Stepwise mutation of a minibinder against an archaeal thioredoxin-like protein

The target was a thioredoxin-like fold domain-containing protein from Archaea.

Target sequence: MSTFLSDIIDLSRGEPKISSDLKEQVRSISFPVHIQVFITPQCPYCPPAVKLAHDFAMLNPNVTGDMVEVTEFPALSEKYNVMGVPKTVINETLELEGAYPVDVVLKKILELKP

Starting binder sequence: QILLRIFRYLYYYANAKGRSGNSRPLLSEKRYKKLIKVFSKEFNLKKRYDSKGNLYREPEIPIESSNGREYLIIEIYKSKDGEAEKHMQIYLR

Predicted structure:
């Protein structure tokens, strides 16, 4: 239990590994962005996707990041046809299967600007 | 048992120290009820309300760290405007 808690604390103190230029671009997002990250607890590739959504939400109040455990939310998982994890859905339209670098996700988000 | 499962989720959802944003692990109704039941056995759960009037409950989990005593804060929300959005926010204080 305490070792497990220590691991969580260490991750919570981890500094975002986002360059200053990319942070500025995230902060400049001027429209609402809703990021839904579909995960399972055993998924070894889910942490980068979760961290991206978390970091964007921390950097910009326009960004909301929801972390969705697939088996606990079957209707939502079915809506977006979640076949594997991680899967990221942005503004209910942009769908990304797998984990992607910050710059790639950010570029795609900026293309959603109305 | 349930605490161990909760901590595995925390591994993926941890916030930076002292900061809670719009980063929200969602809770199903079943998971919400189980967390309240389990946490009430281990901790003194206090009812609190945010600025919008939404109810949340907050166990205090003390942690020894190099910075002295800190608390792992887990805010367990139930939306005032319905039953659709139960979530938690997790951070260090």
């Amino acid at each position: 239990m305490s070792t497990f808690l220590s691991d969580i604390i260490d991750l919570s103190r981890g500094e975002p590994k986002i360059s200053s230029d990319l942070k500025e671009q995230v902060r400049s997002i001027s429209f609402p962005v809703h990021i839904q990250v579909f995960i399972t607890p055993q998924c070894p590739y889910c942490p980068p996707a979760v961290k991206l959504a978390h970091d964007f939400a921390m950097l910009n109040p326009n960004v909301t990041g929801d972390m969705v455990e697939v088996t606990e939310f079957p209707a939502l998982s079915e809506k977006y046809n979640v076949m594997g994890v991680p899967k990221t859905v942005i503004n209910e339209t942009l769908e990304l299967e797998g984990a992607y670098p910050v710059d790639v996700v950010l570029k795609k988000i900026l293309e959603l600007k109305p | 048992q349930i605490l161990l499962r909760i901590f595995r989720y925390l591994y993926y959802y941890a916030n930076a120290k002292g900061r809670s944003g719009n980063s929200r692990p969602l809770l199903s109704e079943k998971r919400y009820k189980k967390l309240i039941k389990v946490f009430s056995k281990e901790f003194n759960l206090k009812k609190r309300y945010d600025s919008k009037g939404n109810l949340y409950r907050e166990p205090e989990i003390p942690i020894e760290s190099s910075n002295g005593r800190e608390y792992l804060i887990i805010e367990i929300y139930k939306s005032k405007d319905g039953e659709a959005e139960k979530h938690m926010q997790i951070y260090l204080r």

All structures and binding outcomes described here were computed, and none rested on experimental measurement.

1. The first step put asparagine in place of Ser20, valine in place of Pro25 and threonine in place of Ser65, binder residues that had only grazed target Met58, Met67 and Arg13, respectively. The mutations were predicted to strengthen binding, and this variant became the parent for further changes. Val25 packed against target Met67 and Thr65 against target Ser6, while Asn20 made only light contact. Valine probably suited the binder's first strand better than proline, although its effect was not isolated.

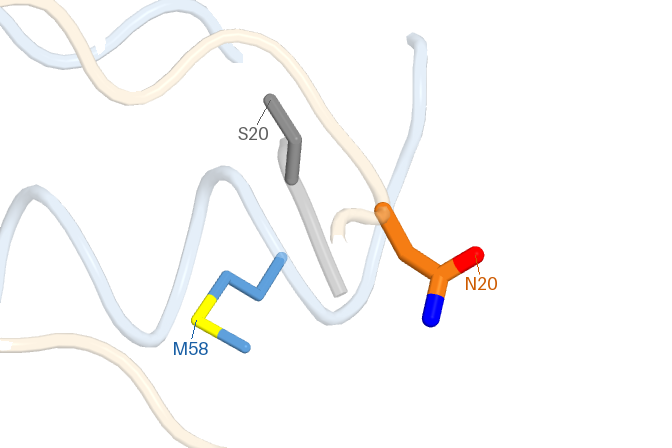
Asparagine (orange) in place of Ser20 (gray) near target Met58 (blue), with the old binder laid onto the new pose. Throughout, dashed lines are the polar contacts of just the one model drawn; a bond that most other predictions lack is treated as absent in the text.

2. This step placed leucine in place of Asn22 and methionine in place of both Ser23 and Ser28. Asn22 had paired its backbone with target Gly65, and the serines had hydrogen-bonded to target His54 and Glu72. Per the model, recognition was probably severely impaired, and the parent was kept. No reliable complex emerged, perhaps because hydrophobic side chains could not replace the serines' hydrogen bonds.

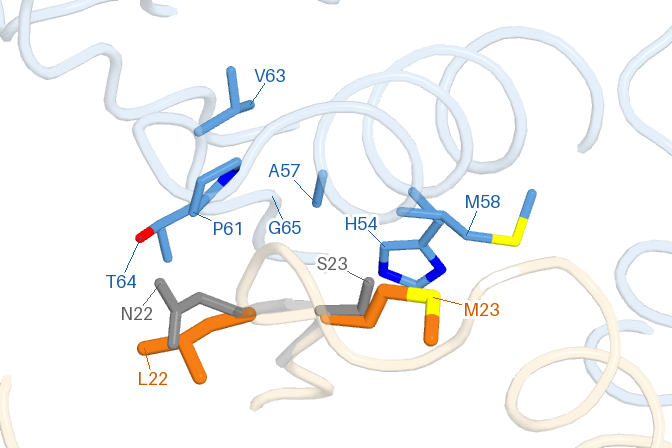
Leucine in place of Asn22 and methionine in place of Ser23, with target His54, Thr64 and Gly65.

3. The next variant carried lysine in place of Arg8, methionine in place of Leu26 and glutamine in place of Leu27. Arg8 had rested on target Pro41 and Leu26 on target Asp66, Val68 and Phe73, the last of which Leu27 had brushed. The variant was expected to lose much of its affinity and was dropped. Its position on the target was uncertain; losing the close fit of Leu26 was one plausible cause.

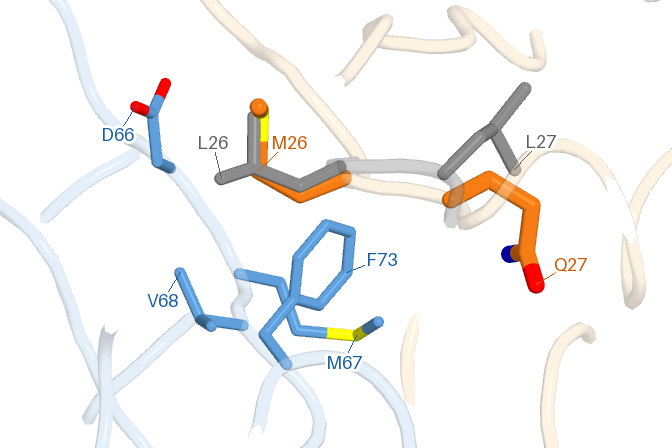
Methionine in place of Leu26 and glutamine in place of Leu27, with target Val68 and Phe73.

4. Lysine was introduced in place of both Tyr13 and Glu70, with methionine in place of Val25. Tyr13 had grazed target His54, Val25 had lain against target Met67, and Glu70 had formed a salt bridge with target Arg13. Predicted affinity turned out lower, so the parent stood. Lys13 and Met25 packed against their predecessors' partners, but Lys70 made no lasting contact, suggesting that the broken salt bridge contributed.

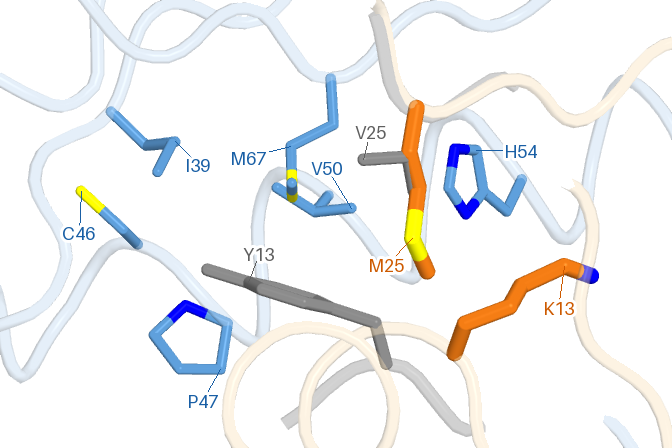
Lysine in place of Tyr13 and methionine in place of Val25, with target His54 and Met67.

5. Glutamate was tested in place of Arg24, which had paired its backbone with target Gly65 and Met67, leaned on target Thr64 and formed a salt bridge with target Asp66. When this mutation entered the parent, modelled binding was greatly weakened, and it was discarded. No dependable binding mode remained, probably because an attraction to target Asp66 had become a repulsion beside the paired strands.

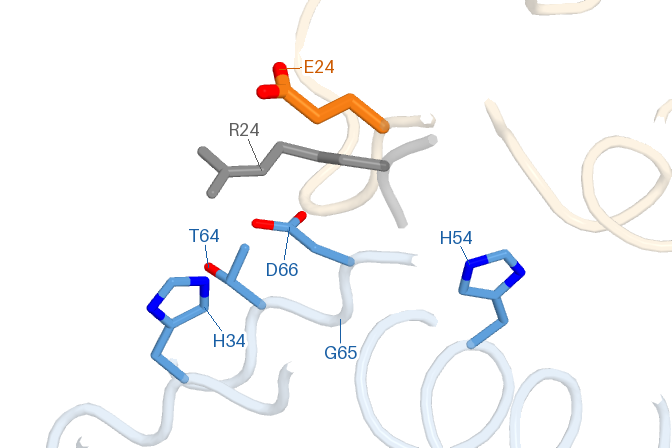
Glutamate in place of Arg24, with target Thr64, Gly65 and Asp66.

6. This step put aspartate in place of Ser23, which had packed against target His54 and hydrogen-bonded to its backbone. The expectation was weaker binding, and serine was retained. Asp23 kept the packing but lost the bond, plausibly because a carboxylate, unlike a hydroxyl, cannot donate a hydrogen bond to a backbone carbonyl.

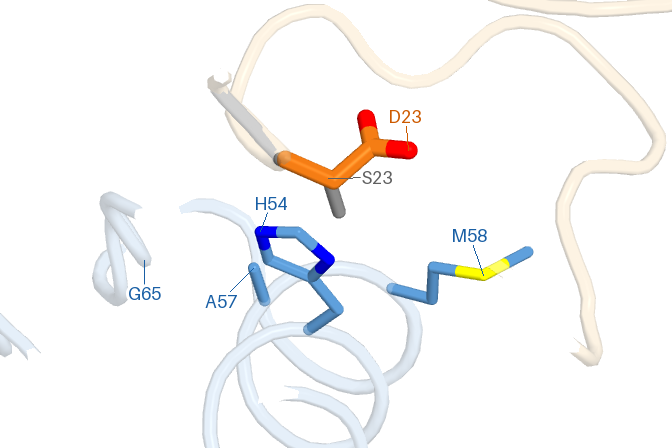
Aspartate in place of Ser23, with target His54, Ala57 and Met58.

7. Leucine in place of Ala14 was combined with histidine in place of Leu26 and phenylalanine in place of Glu70. The original residues had, respectively, brushed target Ser12, covered target Val68 and Phe73, and paired with target Arg13. The model indicated that recognition probably suffered heavily, and the parent remained. The variant had no credible placement, which could have reflected polar histidine on a hydrophobic patch, the missing salt bridge, or both.

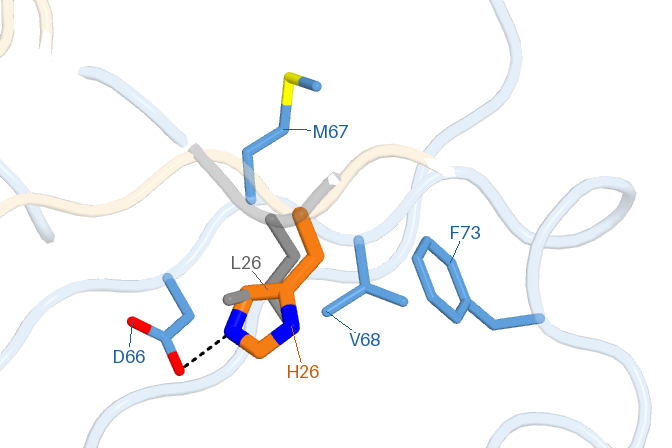
Histidine in place of Leu26, with target Asp66, Val68 and Phe73.

8. Tyrosine was tried in place of Leu26, whose backbone had bonded to target Met67 while its side chain lay against target Asp66, Val68 and Phe73. The variant was predicted to lose affinity sharply and was set aside. No well-defined complex was obtained, suggesting that this site could not accommodate a larger, hydroxyl-bearing ring.

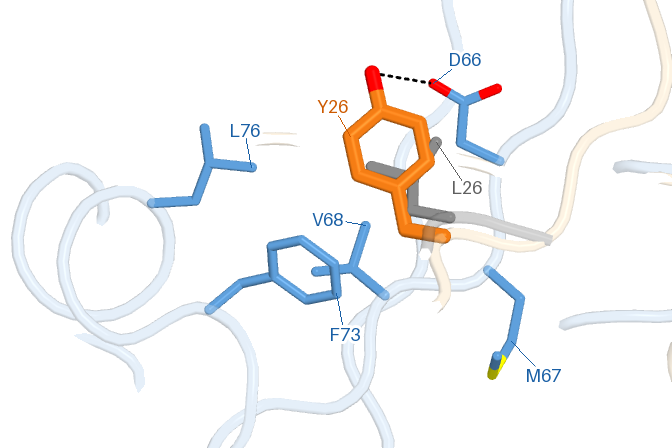
Tyrosine in place of Leu26, with target Val68, Phe73 and Leu76.

9. This step combined phenylalanine in place of Tyr11, methionine in place of Arg24 and tryptophan in place of Glu70. Tyr11 had lacked a stable partner, whereas Arg24 and Glu70 had formed salt bridges with target Asp66 and Arg13. Computed affinity proved far lower, and the parent was kept. The binder could not be placed reliably, probably because both charge pairs were gone.

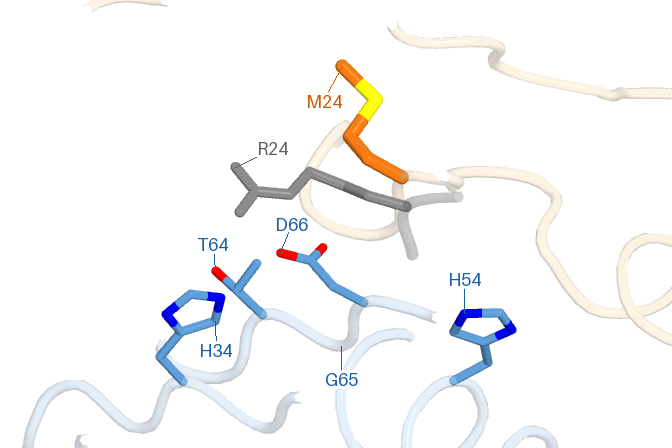
Methionine in place of Arg24, with target Thr64 and Asp66.

10. Methionine was put in place of both Tyr12 and Tyr13, with glycine in place of Ala14. Tyr12 had rested on target Pro47, while the other two had skimmed target His54 and Ser12. With these mutations in the parent, predicted binding improved, and all three were carried forward. Met12 reached target Ile39, Pro41, Pro47 and Met67, Met13 settled against target His54, and Gly14 still skimmed target Ser12. Flexible methionines may have fitted this largely nonpolar surface better, but no single mutation could be credited.

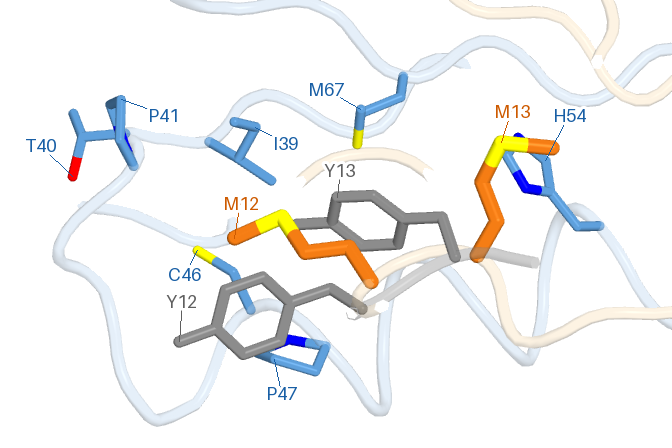
Methionine in place of Tyr12 and Tyr13, with target Ile39, Pro47, His54 and Met67.

11. Serine was restored in place of Thr65, which in this parent had lightly touched target Ser6, Asp10 and Arg13. The reversion was predicted to weaken binding, so threonine stayed. Ser65 made the same faint contacts, and elsewhere binder Phe7 parted from target Met1. The local contacts did not explain the difference.

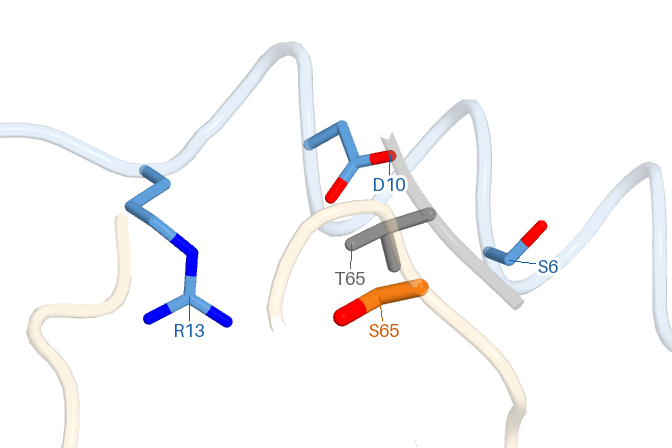
Serine in place of Thr65, with target Ser6, Asp10 and Arg13.

12. The next mutations were tyrosine in place of Met12, leucine in place of Val25 and valine in place of Ile63. Met12 had covered the patch around target Pro47, Val25 had touched target Met67, and Ile63 had met target Leu5 and Ile9. Per the model, recognition probably stayed about the same, and the parent was retained. Tyr12 packed against target Pro47, Val50 and Met67, and the other two kept their partners. These positions seemed to tolerate alternative hydrophobic shapes, although opposing effects might have cancelled.

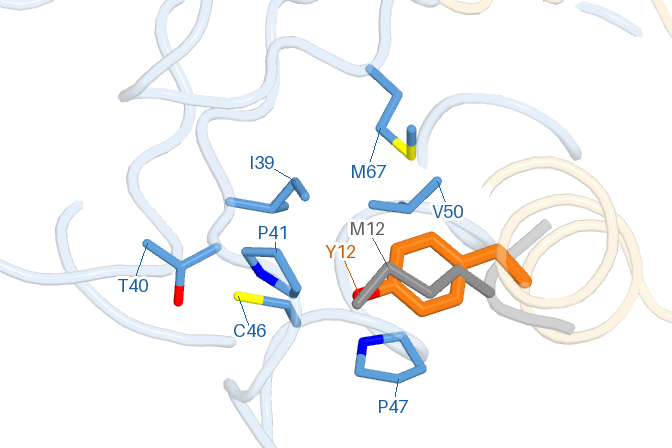
Tyrosine in place of Met12, with target Pro47, Val50 and Met67.

13. The binder's first helix received tyrosine in place of both Leu4 and Phe7, and leucine in place of Arg5. Leu4 had made no lasting contact, Arg5 had formed a salt bridge with target Glu69, and Phe7 had lain against target Met1, Phe4 and Leu5. The variant was expected to lose affinity and was not kept. Tyr7 packed against target Phe4 and Ile8, while Tyr4 and Leu5 of the binder only grazed the target. The lost salt bridge or the added hydroxyl at position 7 may have outweighed contacts gained elsewhere.

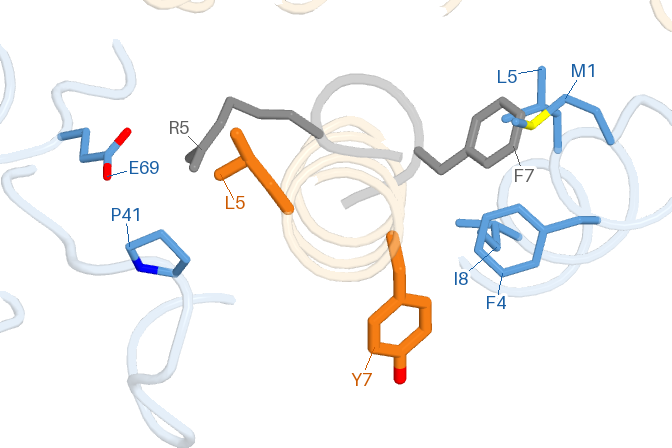
Tyrosine in place of Phe7 and leucine in place of Arg5, with target Phe4, Ile8 and Glu69.

14. This step put leucine in place of both Ala16 and Arg24, and threonine in place of Asn22. Ala16 had lacked a steady partner, Asn22 had hydrogen-bonded to the backbone of target Pro61 and Gly65, and Arg24 had paired with target Asp66. Modelled affinity came out much lower, and the parent stood. No trustworthy complex was found, as in the earlier variants lacking Arg24, although Thr22 or Leu16 could also have contributed.

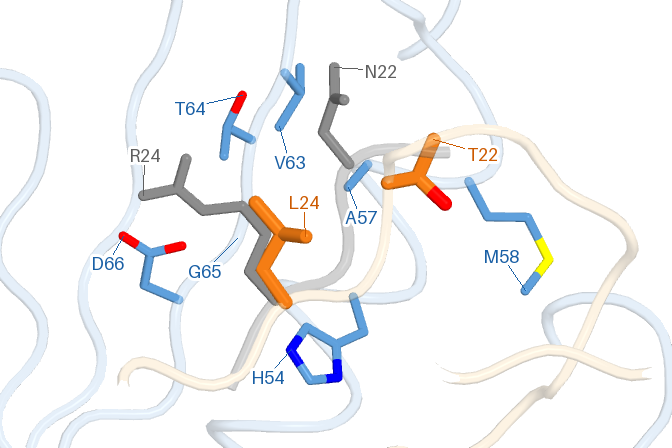
Leucine in place of Arg24 and threonine in place of Asn22, with target Thr64, Gly65 and Asp66.

15. Alanine was tested in place of Ser28, a loop residue that had hydrogen-bonded to target Glu72. When it was introduced into the parent, predicted binding weakened, so serine was kept. Ala28 merely brushed target Glu72 and Phe73, and binder Arg31 lost its salt bridge with target Glu69. The hydroxyl had probably helped to hold the loop against this acidic patch.

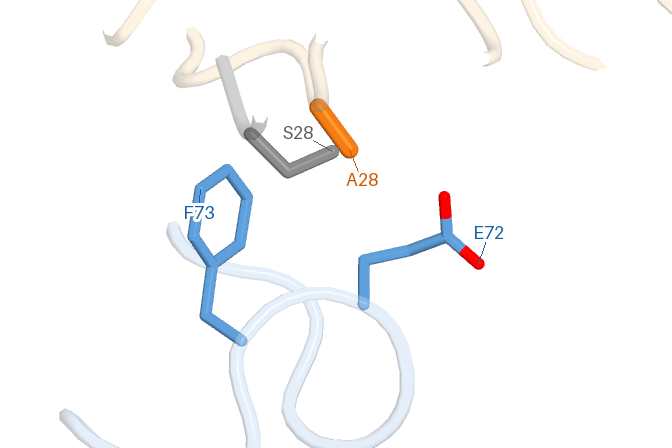
Alanine in place of Ser28, with target Glu72 and Phe73.

16. Lysine was tested in place of Gly18, a loop residue with no persistent target contact. The prediction was stronger binding, and the mutation was adopted. Lys18 found no steady partner either, so direct contact did not explain the gain. Elsewhere, binder Asn20 bonded to the backbone of target Ala57 and binder Glu83 paired with target Lys79, while binder Phe7 and Ile63 lost some packing. The effect may therefore have been indirect.

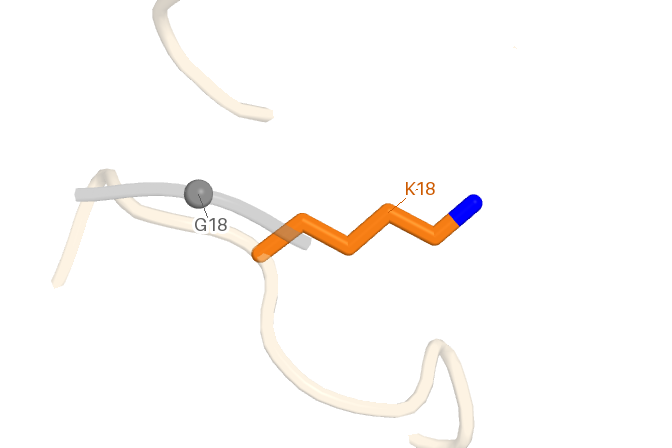
Lysine in place of Gly18, with no target residue close enough to be drawn.

The best design combined the mutations of steps 1, 10 and 16. Its interface was modelled with confidence, and it was predicted to bind far better than the starting binder.

Final binder sequence: QILLRIFRYLYMMGNAKKRNGNSRVLLSEKRYKKLIKVFSKEFNLKKRYDSKGNLYREPEIPIETSNGREYLIIEIYKSKDGEAEKHMQIYLR

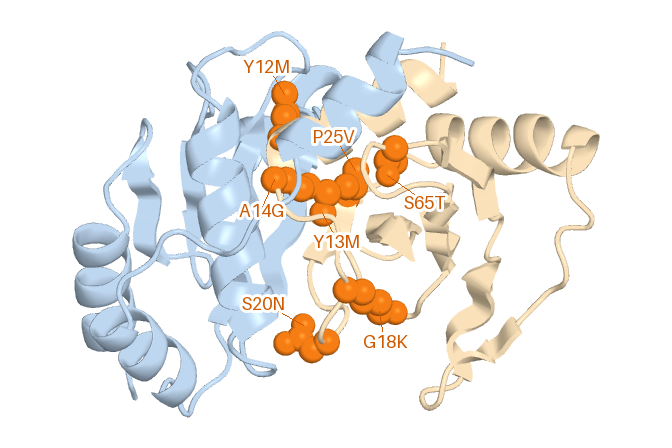
The final complex, with the target pale blue, the binder pale orange and side chains differing from the start as orange spheres.

Above all, the predictions favored a binder strand paired with target Gly65 and Met67, carrying arginine at position 24 against target Asp66 and leucine at 26 against target Val68 and Phe73. Every variant lacking either fared far worse, and glutamate at 24 or tyrosine at 26 was damaging enough alone. Small hydroxyl side chains were preferred at 23 and 28, for target His54 and Glu72, over aspartate and alanine, respectively. Hydrophobic packing at binder positions 12, 25 and 63 appeared more forgiving, while threonine at 65 and lysine at 18 were favored for unclear reasons. Combined mutations argued, less firmly, against replacing binder Phe7 or Asn22, or removing the charges of binder Arg5 and Glu70, which faced target Glu69 and Arg13.